# Side-chain preferences at an antibody interface with an ArsR/SmtB transcription factor

A lone tryptophan, flanked by acidic residues in a loop, marks the site considered here on an ArsR/SmtB family transcription factor from the Rhizobium/Agrobacterium group. The binder was an antibody Fv. All structures and outcomes described below were computed, and none was measured experimentally.

Target sequence: MRDFTFHPKNASALLNLLAHPARLRVLELVSETEWDVNSLATAVGLKQSALSQHLKKLRDAELVETRRDRQTVLYFCRQEAVGKILKTLRALAHLQGEKRFRRD

Starting design: VH: QITLKESGPTLVKPTQTLTLTCTFSGFSVDDEGVSGSWIRQPPGKALEWLASISWYDREYNNPSLKSRLTVTKDTSKNQVVLTMTNMDPVDTATYYCARTDNGNKPRRRLDIWGQGTLVTVSS VL: DIQMTQSPSSLSTSVGDRVTITCRASQDIYSFLAWYQQKPGKAPKLLIYAADNLQSGVASRFSGSGSGTDFTFTISSLQPEDVATYFCQQSRGGLITFGQGTKLEIK

Co-folded model of the target and the binder:
Amino acid sequence: MRDFTFHPKNASALLNLLAHPARLRVLELVSETEWDVNSLATAVGLKQSALSQHLKKLRDAELVETRRDRQTVLYFCRQEAVGKILKTLRALAHLQGEKRFRRD
Amino acid sequence: QITLKESGPTLVKPTQTLTLTCTFSGFSVDDEGVSGSWIRQPPGKALEWLASISWYDREYNNPSLKSRLTVTKDTSKNQVVLTMTNMDPVDTATYYCARTDNGNKPRRRLDIWGQGTLVTVSS
Amino acid sequence: DIQMTQSPSSLSTSVGDRVTITCRASQDIYSFLAWYQQKPGKAPKLLIYAADNLQSGVASRFSGSGSGTDFTFTISSLQPEDVATYFCQQSRGGLITFGQGTKLEIK
């Protein structure tokens, strides 16, 4: 039998990292496909300098990874925990029946 | 064996709503990194992507058709469902569902396709 | 809104010939390009992904190259079973656009 231990300090740190609309949007996008920084900035509606600060926080926390495609740096996320949190947040919004403010 | 199969009506009248179902066999629609997509092809013409739904349940739609499209997942039936409103004769096409498996890196390639279903829109 | 333009729209050539099909994107799509083969009455089949990666189970006579806006698909030695329509597909930004297709026939 596996014993899964909930660590409140670690969970709180993760939730604090996700507690920003831009970082949630970035994680959603980079979990579905790879993005260069210019395209990602346009998609989230940020200047590249502001996006780079958010990407640094996500990268330092190891939620987002990079690879090179020729001379382009591409960002992606393959963390299962991120996908599950995003899916849960979408499910909770539907169950609450509240008006939702969404970005495409 | 991994397969996808489209099902739904083959004849629809103008203004009606089309509902098509894609049934996944041999893997789960809810598997990590798996996305479902709908693509159509009018007879003798190019492929047109319609919509996708991610494994995080996020919907992506072709911007030119966005107001007419809804794509959903039904994990209990292992299905992806397309709804397209206000059908017109120009929407007559073969409708395909396809899978994206991102593997180690998220890249959108359509690696498995259903056989397709012809939907005719006429009076 | 990224447009994909294939060239030529149709092509007729001989068994054993080298075939080249090009695809041009209206914007930089880096290497986010795939090539598909479609035989009459059949669903498309993925041949090449990420511009130059051969999909598993695909014959080595098929290849792709390019990056940015200009991409090339090559059949090194045309075989009778390669009669089909070929499509390119871009996926930058999570949206999908196909080229209009290139119909390949044997003389």

Binder residues carry the prefix HC (heavy chain) or LC (light chain), and unprefixed residues belong to the target. Numbering is sequential along each chain.

Initially, HC CDR-H2 lay against the helices bearing E28, E32, G83 and K87, CDR-H3 followed the loop around E34, and the LC reached D36 and D69. Each variant was built on the working design, the best obtained up to that point.

## The acidic loop and its neighbours

Following HC K105D + LC Y30F + LC S31H, the complex showed essentially unchanged predicted binding. HC D105 removed a positive charge from beside R67 but made no stable contact. LC F30 kept its packing while losing the hydrogen bond to D36, and LC H31 preserved the bond to D69. Gains and losses may have cancelled, and the starting design was retained.

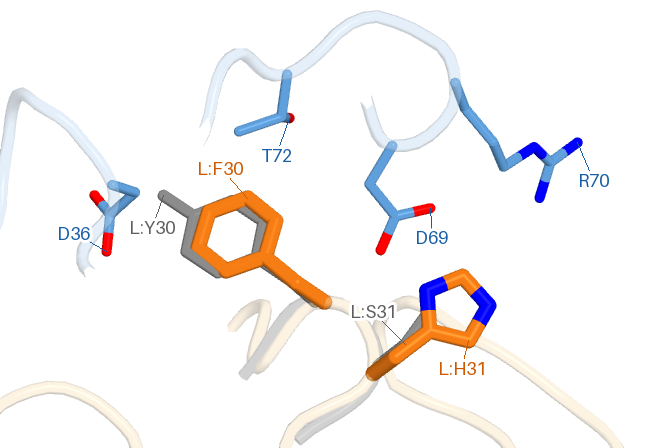
LC Y30F + LC S31H near D36, D69, R70 and T72, with old side chains gray, new ones orange and target residues blue. Each close-up shows one of several predicted models, with close polar atoms joined by dashes; the text counts only contacts that most of the models share.

Bearing HC S54G + HC D57N + HC P106A, the binder was predicted to bind less strongly and was set aside. HC P106 had rested against S31, E32, T33 and F76 and formed a backbone hydrogen bond with E34, whereas alanine made no lasting contact. HC N57 also gave up the salt bridge to K87, so either loss could have contributed.

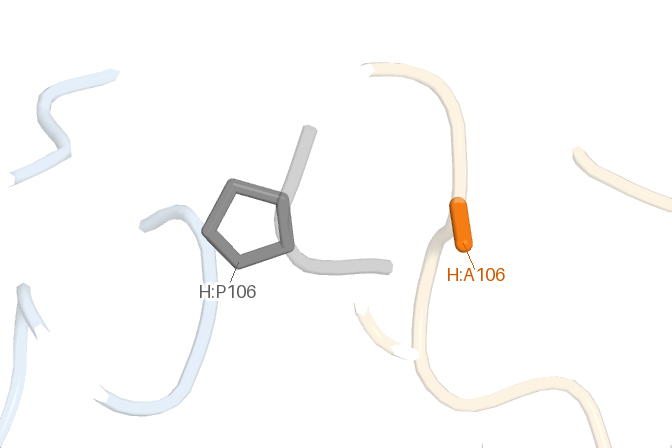
HC P106A, with the old binder overlaid on the new pose and no target residue near enough to draw.

With HC P106I alone, the modelled binder gripped the target worse, and proline stayed. Isoleucine touched E34 but reproduced neither the backbone bond nor the broader packing. The branched side chain probably fitted this loop less well than the compact proline ring.

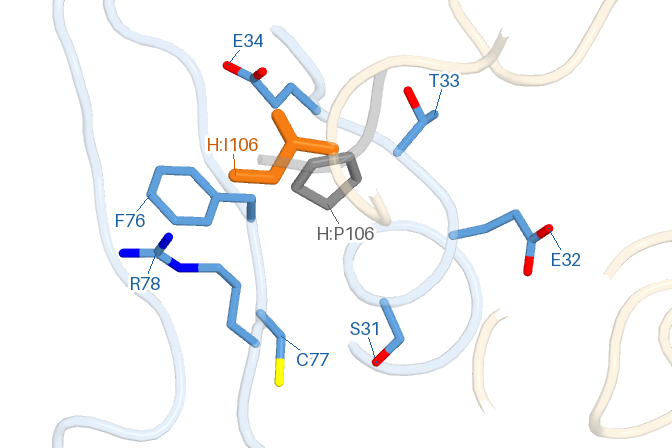
HC P106I beside target S31, E32, T33, E34 and F76.

## The helical face and its margins

The combination HC Y56F + HC Y60R + HC P106S improved predicted binding and became the working design. Tyrosine at HC 56 had contacted S31 and G83, and phenylalanine additionally reached E28, E32, L86 and K87. HC R60 added a salt bridge to the existing packing against E32. Since HC S106 only grazed E34, the CDR-H2 gains plausibly outweighed the lost proline contacts, although no single replacement could be credited.

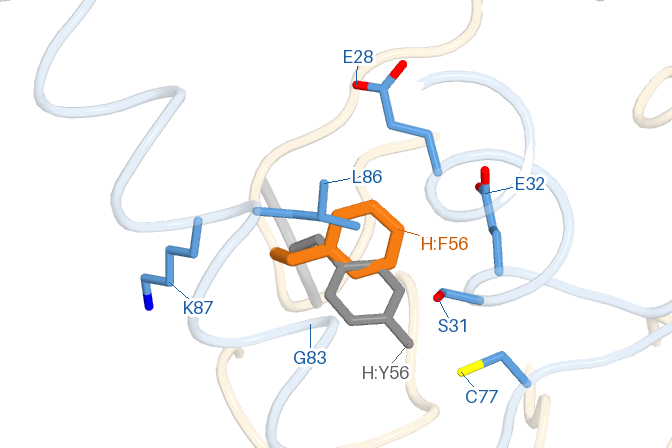
HC Y56F among target E28, S31, E32, G83, L86 and K87.

Following HC R58Y, the complex showed improved computed binding, and the replacement was kept. Arginine had formed a salt bridge with E32 but lay near the positive R25 and R90. Tyrosine maintained packing against E28 and R90 and added L29. Relief of repulsion and added nonpolar contact likely explained the gain, which came even though HC R60 lost its own bridge to E32.

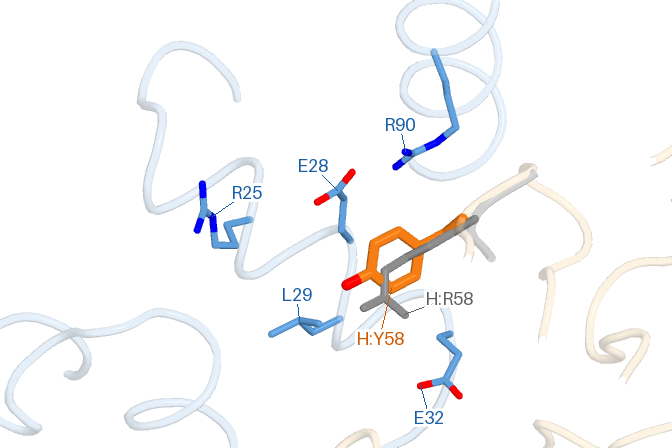
HC R58Y with target R25, E28, L29, E32 and R90.

Bearing HC E32Y + HC V34I + HC R107K, the binder was predicted to bind more strongly, and all three were carried forward. HC Y32 removed a negative charge beside E80, preserved the packing there and hydrogen-bonded to the R78 backbone. HC I34, like valine, had no stable target contact, while HC K107 retained the salt bridges to E34 and D69. The tyrosine offered the clearest rationale but was not tested alone.

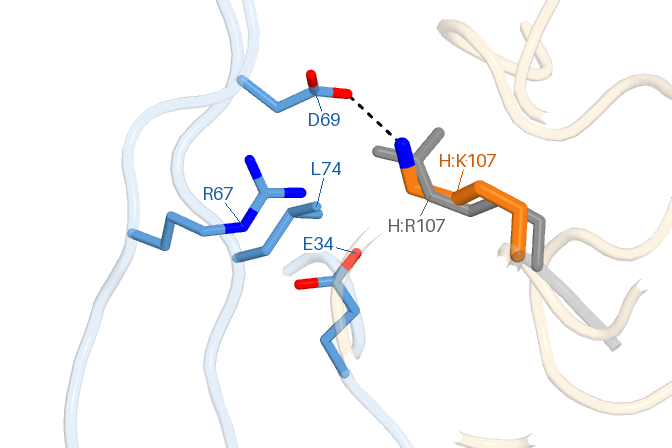
HC R107K near target E34, R67, D69 and L74.

With HC Y32P + HC F56Y + HC Y58L, the modelled grip was about the same, and the working design stood. Proline lost the bond to R78, and leucine lost contact with L29 and E32. HC Y56 gained hydrogen bonds to the backbone of E28 and E32, perhaps offsetting those losses.

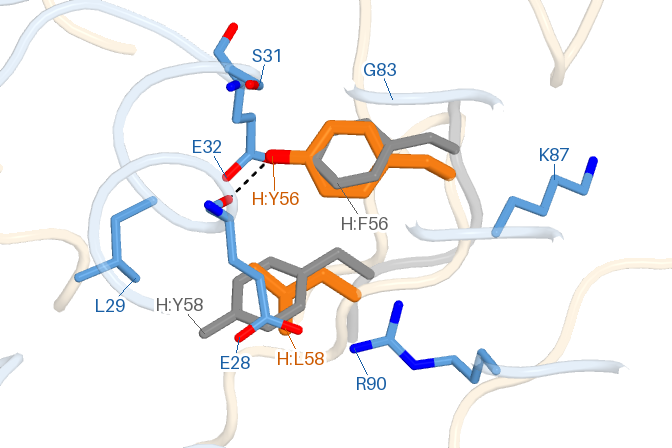
HC F56Y + HC Y58L near target E28, L29, E32, G83 and R90.

HC F56Y on its own left predicted binding much as it was and was not adopted. Tyrosine again bonded to the E28 and E32 backbone and retained most of the phenylalanine packing. A hydroxyl must shed water to enter an interface, which may explain why the new bonds brought no net benefit. The result also cautioned against attributing the earlier gain to HC Y56F alone.

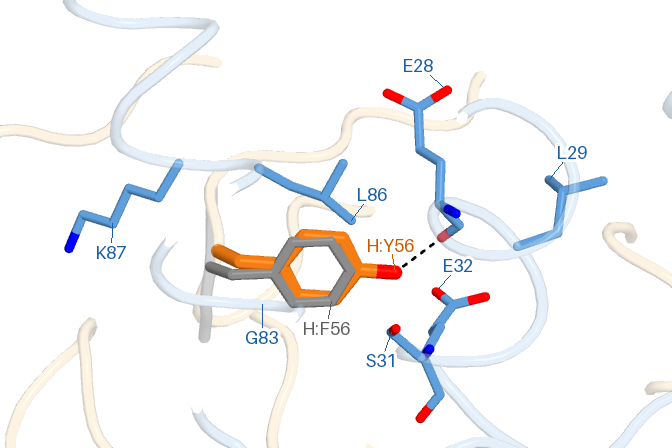
HC F56Y among target E28, S31, E32, G83 and L86.

Following HC F56H + HC R60I + LC D52W, the complex showed severely impaired predicted binding, and the variant was discarded. The smaller, more polar histidine bonded to R90 but no longer lay against E28, E32 or L86. HC I60 lost the E32 salt bridge and the W35 contact, while LC W52 exchanged a salt bridge with R70 for packing. Weaker packing on the helices and lost charge pairs probably acted together.

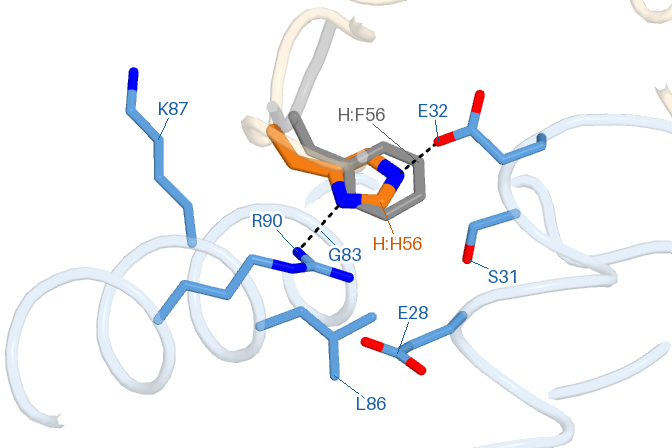
HC F56H near target E28, S31, E32, G83, L86 and R90.

## The light-chain edge and CDR-H3

Bearing HC R108P + LC R92K + LC G93N, the binder had roughly unchanged predicted strength and did not displace the working design. The arginines' salt bridges to E32 and D36 disappeared, while LC N93 settled against W35, which glycine had only brushed. The pose also shifted, bringing HC K105 against S31, E32 and E34, which may have compensated.

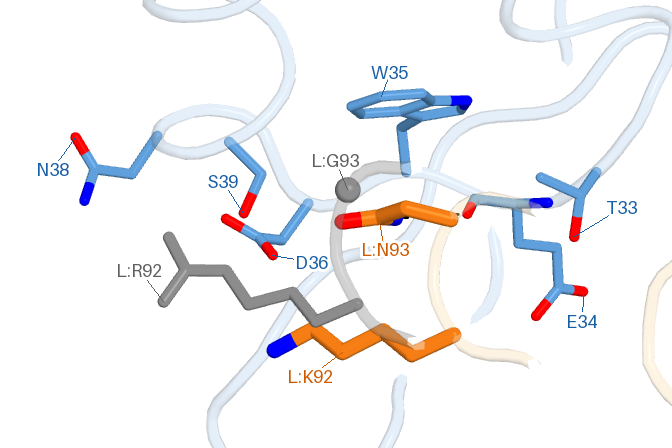
LC G93N + LC R92K near target W35, D36, N38 and S39.

With HC S35F + HC G103Y + LC Y30A, the modelled binder gripped far worse and was rejected. LC Y30 had hydrogen-bonded to D36 and N38 and lain against D36 and T72, interactions that alanine could not supply. HC F35 gained packing against E32, but HC Y103 found no stable partner, and the adjacent HC N102 and HC N104 lost contacts. Both the missing LC ring and a disturbed CDR-H3 were plausible causes.

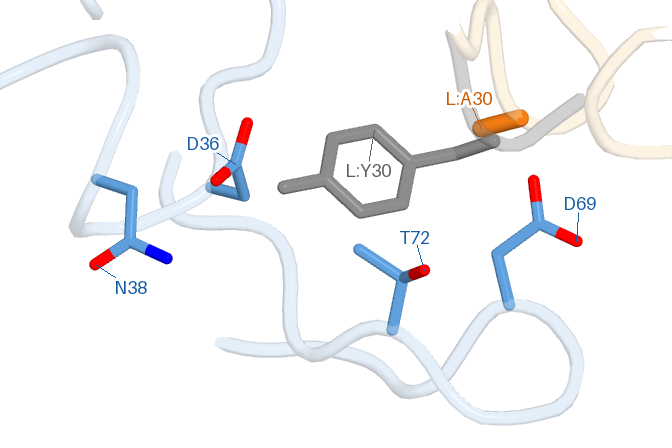
LC Y30A with target D36, N38, D69 and T72.

The single replacement LC A50Y worsened predicted binding and was not kept. Alanine had scarcely reached R70, whereas tyrosine hydrogen-bonded to R67 and D69. These local gains did not explain the outcome. Elsewhere, however, HC N102 lost its bond to T33 and HC N104 withdrew from E34 and F76, suggesting that the added bulk unsettled CDR-H3.

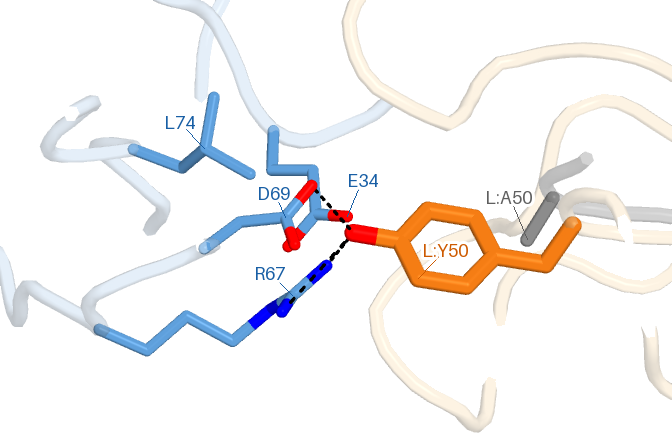
LC A50Y near target E34, R67, D69 and L74.

Following HC N102M + HC K105H + LC R92A, the complex showed impaired computed binding, so the working design remained. Methionine kept contact with E32 but lost T33. Histidine stayed against R67 without the backbone bond to E34, and alanine abandoned D36 and S39. The combined loss of polar interactions apparently exceeded any relief of repulsion near R67.

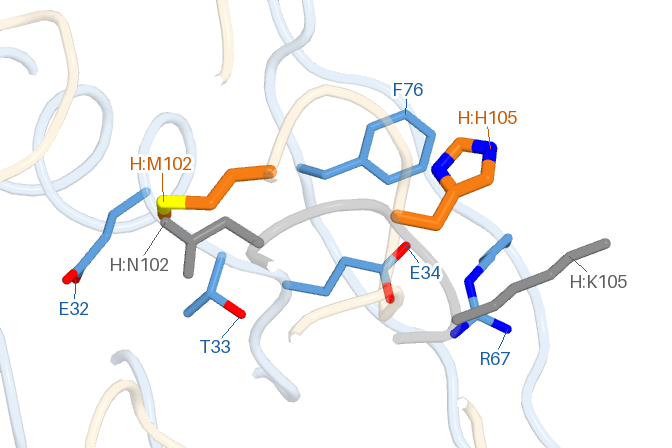
HC N102M + HC K105H beside target E32, T33, E34, R67 and F76.

## The surface around E80 and G83

Bearing HC S54T + HC F56Q + LC G93L, the binder was predicted to bind much less strongly and was set aside. Threonine and leucine made closer contact with E32 and S39, respectively. HC Q56 gained a backbone bond to R90, but of the phenylalanine packing only that with G83 survived. As with histidine, the result suggested a need for a larger, more hydrophobic ring, although neither replacement was isolated.

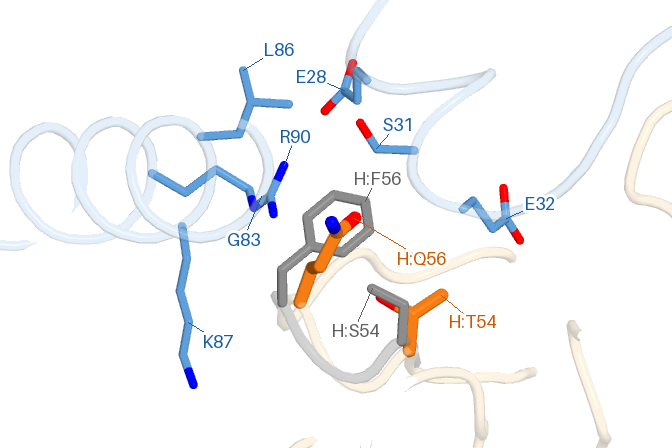
HC F56Q + HC S54T near target E28, E32, G83, L86 and R90.

With HC Y32E + HC K105E + HC R108W, the modelled grip was worse, and none of the replacements was retained. HC E32 returned a negative charge to the vicinity of E80 and lost the R78 bond. HC E105 formed no salt bridge with R67 and lost the backbone bond to E34. HC W108 lay against target E32 and T33 but could not replace the arginine's charge pairing.

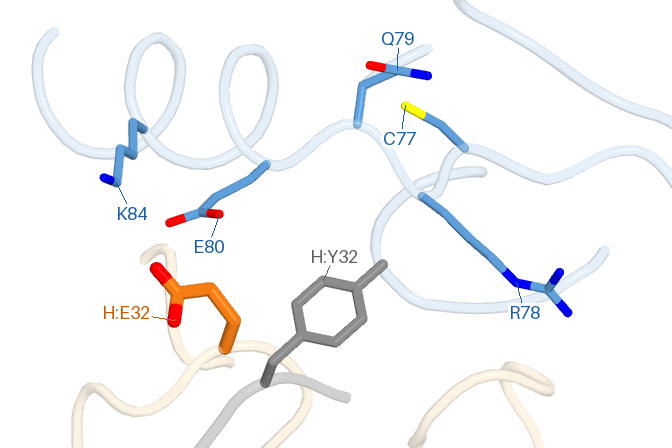
HC Y32E near target R78, Q79, E80 and K84.

## The interface as a whole

The best design carried HC E32Y + HC V34I + HC Y56F + HC R58Y + HC Y60R + HC P106S + HC R107K, with the LC unchanged. Its predicted binding was far better than that of the starting design, and its interface was modelled with confidence.

Final design: VH: QITLKESGPTLVKPTQTLTLTCTFSGFSVDDYGISGSWIRQPPGKALEWLASISWFDYERNNPSLKSRLTVTKDTSKNQVVLTMTNMDPVDTATYYCARTDNGNKSKRRLDIWGQGTLVTVSS VL: DIQMTQSPSSLSTSVGDRVTITCRASQDIYSFLAWYQQKPGKAPKLLIYAADNLQSGVASRFSGSGSGTDFTFTISSLQPEDVATYFCQQSRGGLITFGQGTKLEIK

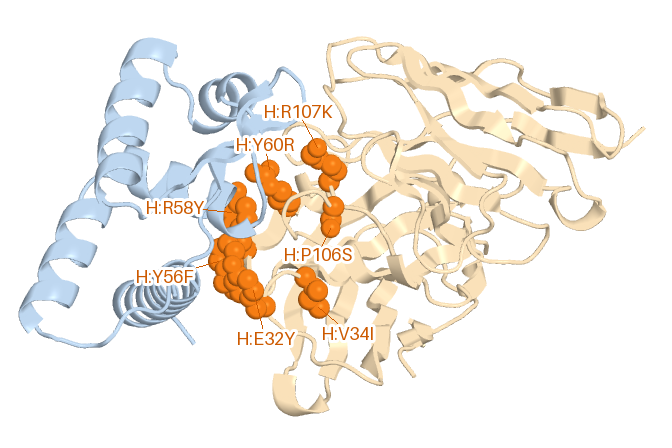
The final complex, with the target pale blue, the binder pale orange and side chains that differ from the start as orange spheres.

On the helical face, the predictions favored uncharged rings: phenylalanine or tyrosine at HC 56 against S31, G83 and L86, and tyrosine at HC 58 against L29 and R90. Beside E80, they favored a neutral residue at HC 32. Proline there and leucine at HC 58 were tolerated in combination with HC Y56.

Around the acidic E32, E34, D36 and D69, the favored design placed positive side chains at HC 60, HC 107, HC 108 and LC 92, although the last two salt bridges were dispensable in a shifted pose. It also kept an aromatic ring at LC 30, with HC N102 and HC N104 against the target loop.

The predictions argued against arginine at HC 58, isoleucine in place of proline at HC 106 and a bulky tyrosine at LC 50. On the weaker evidence of combined replacements, they also disfavored histidine or glutamine at HC 56, glutamate at HC 32 and alanine at LC 30. Overall, they favored broad packing and compatible local charge over additional hydrogen bonds alone.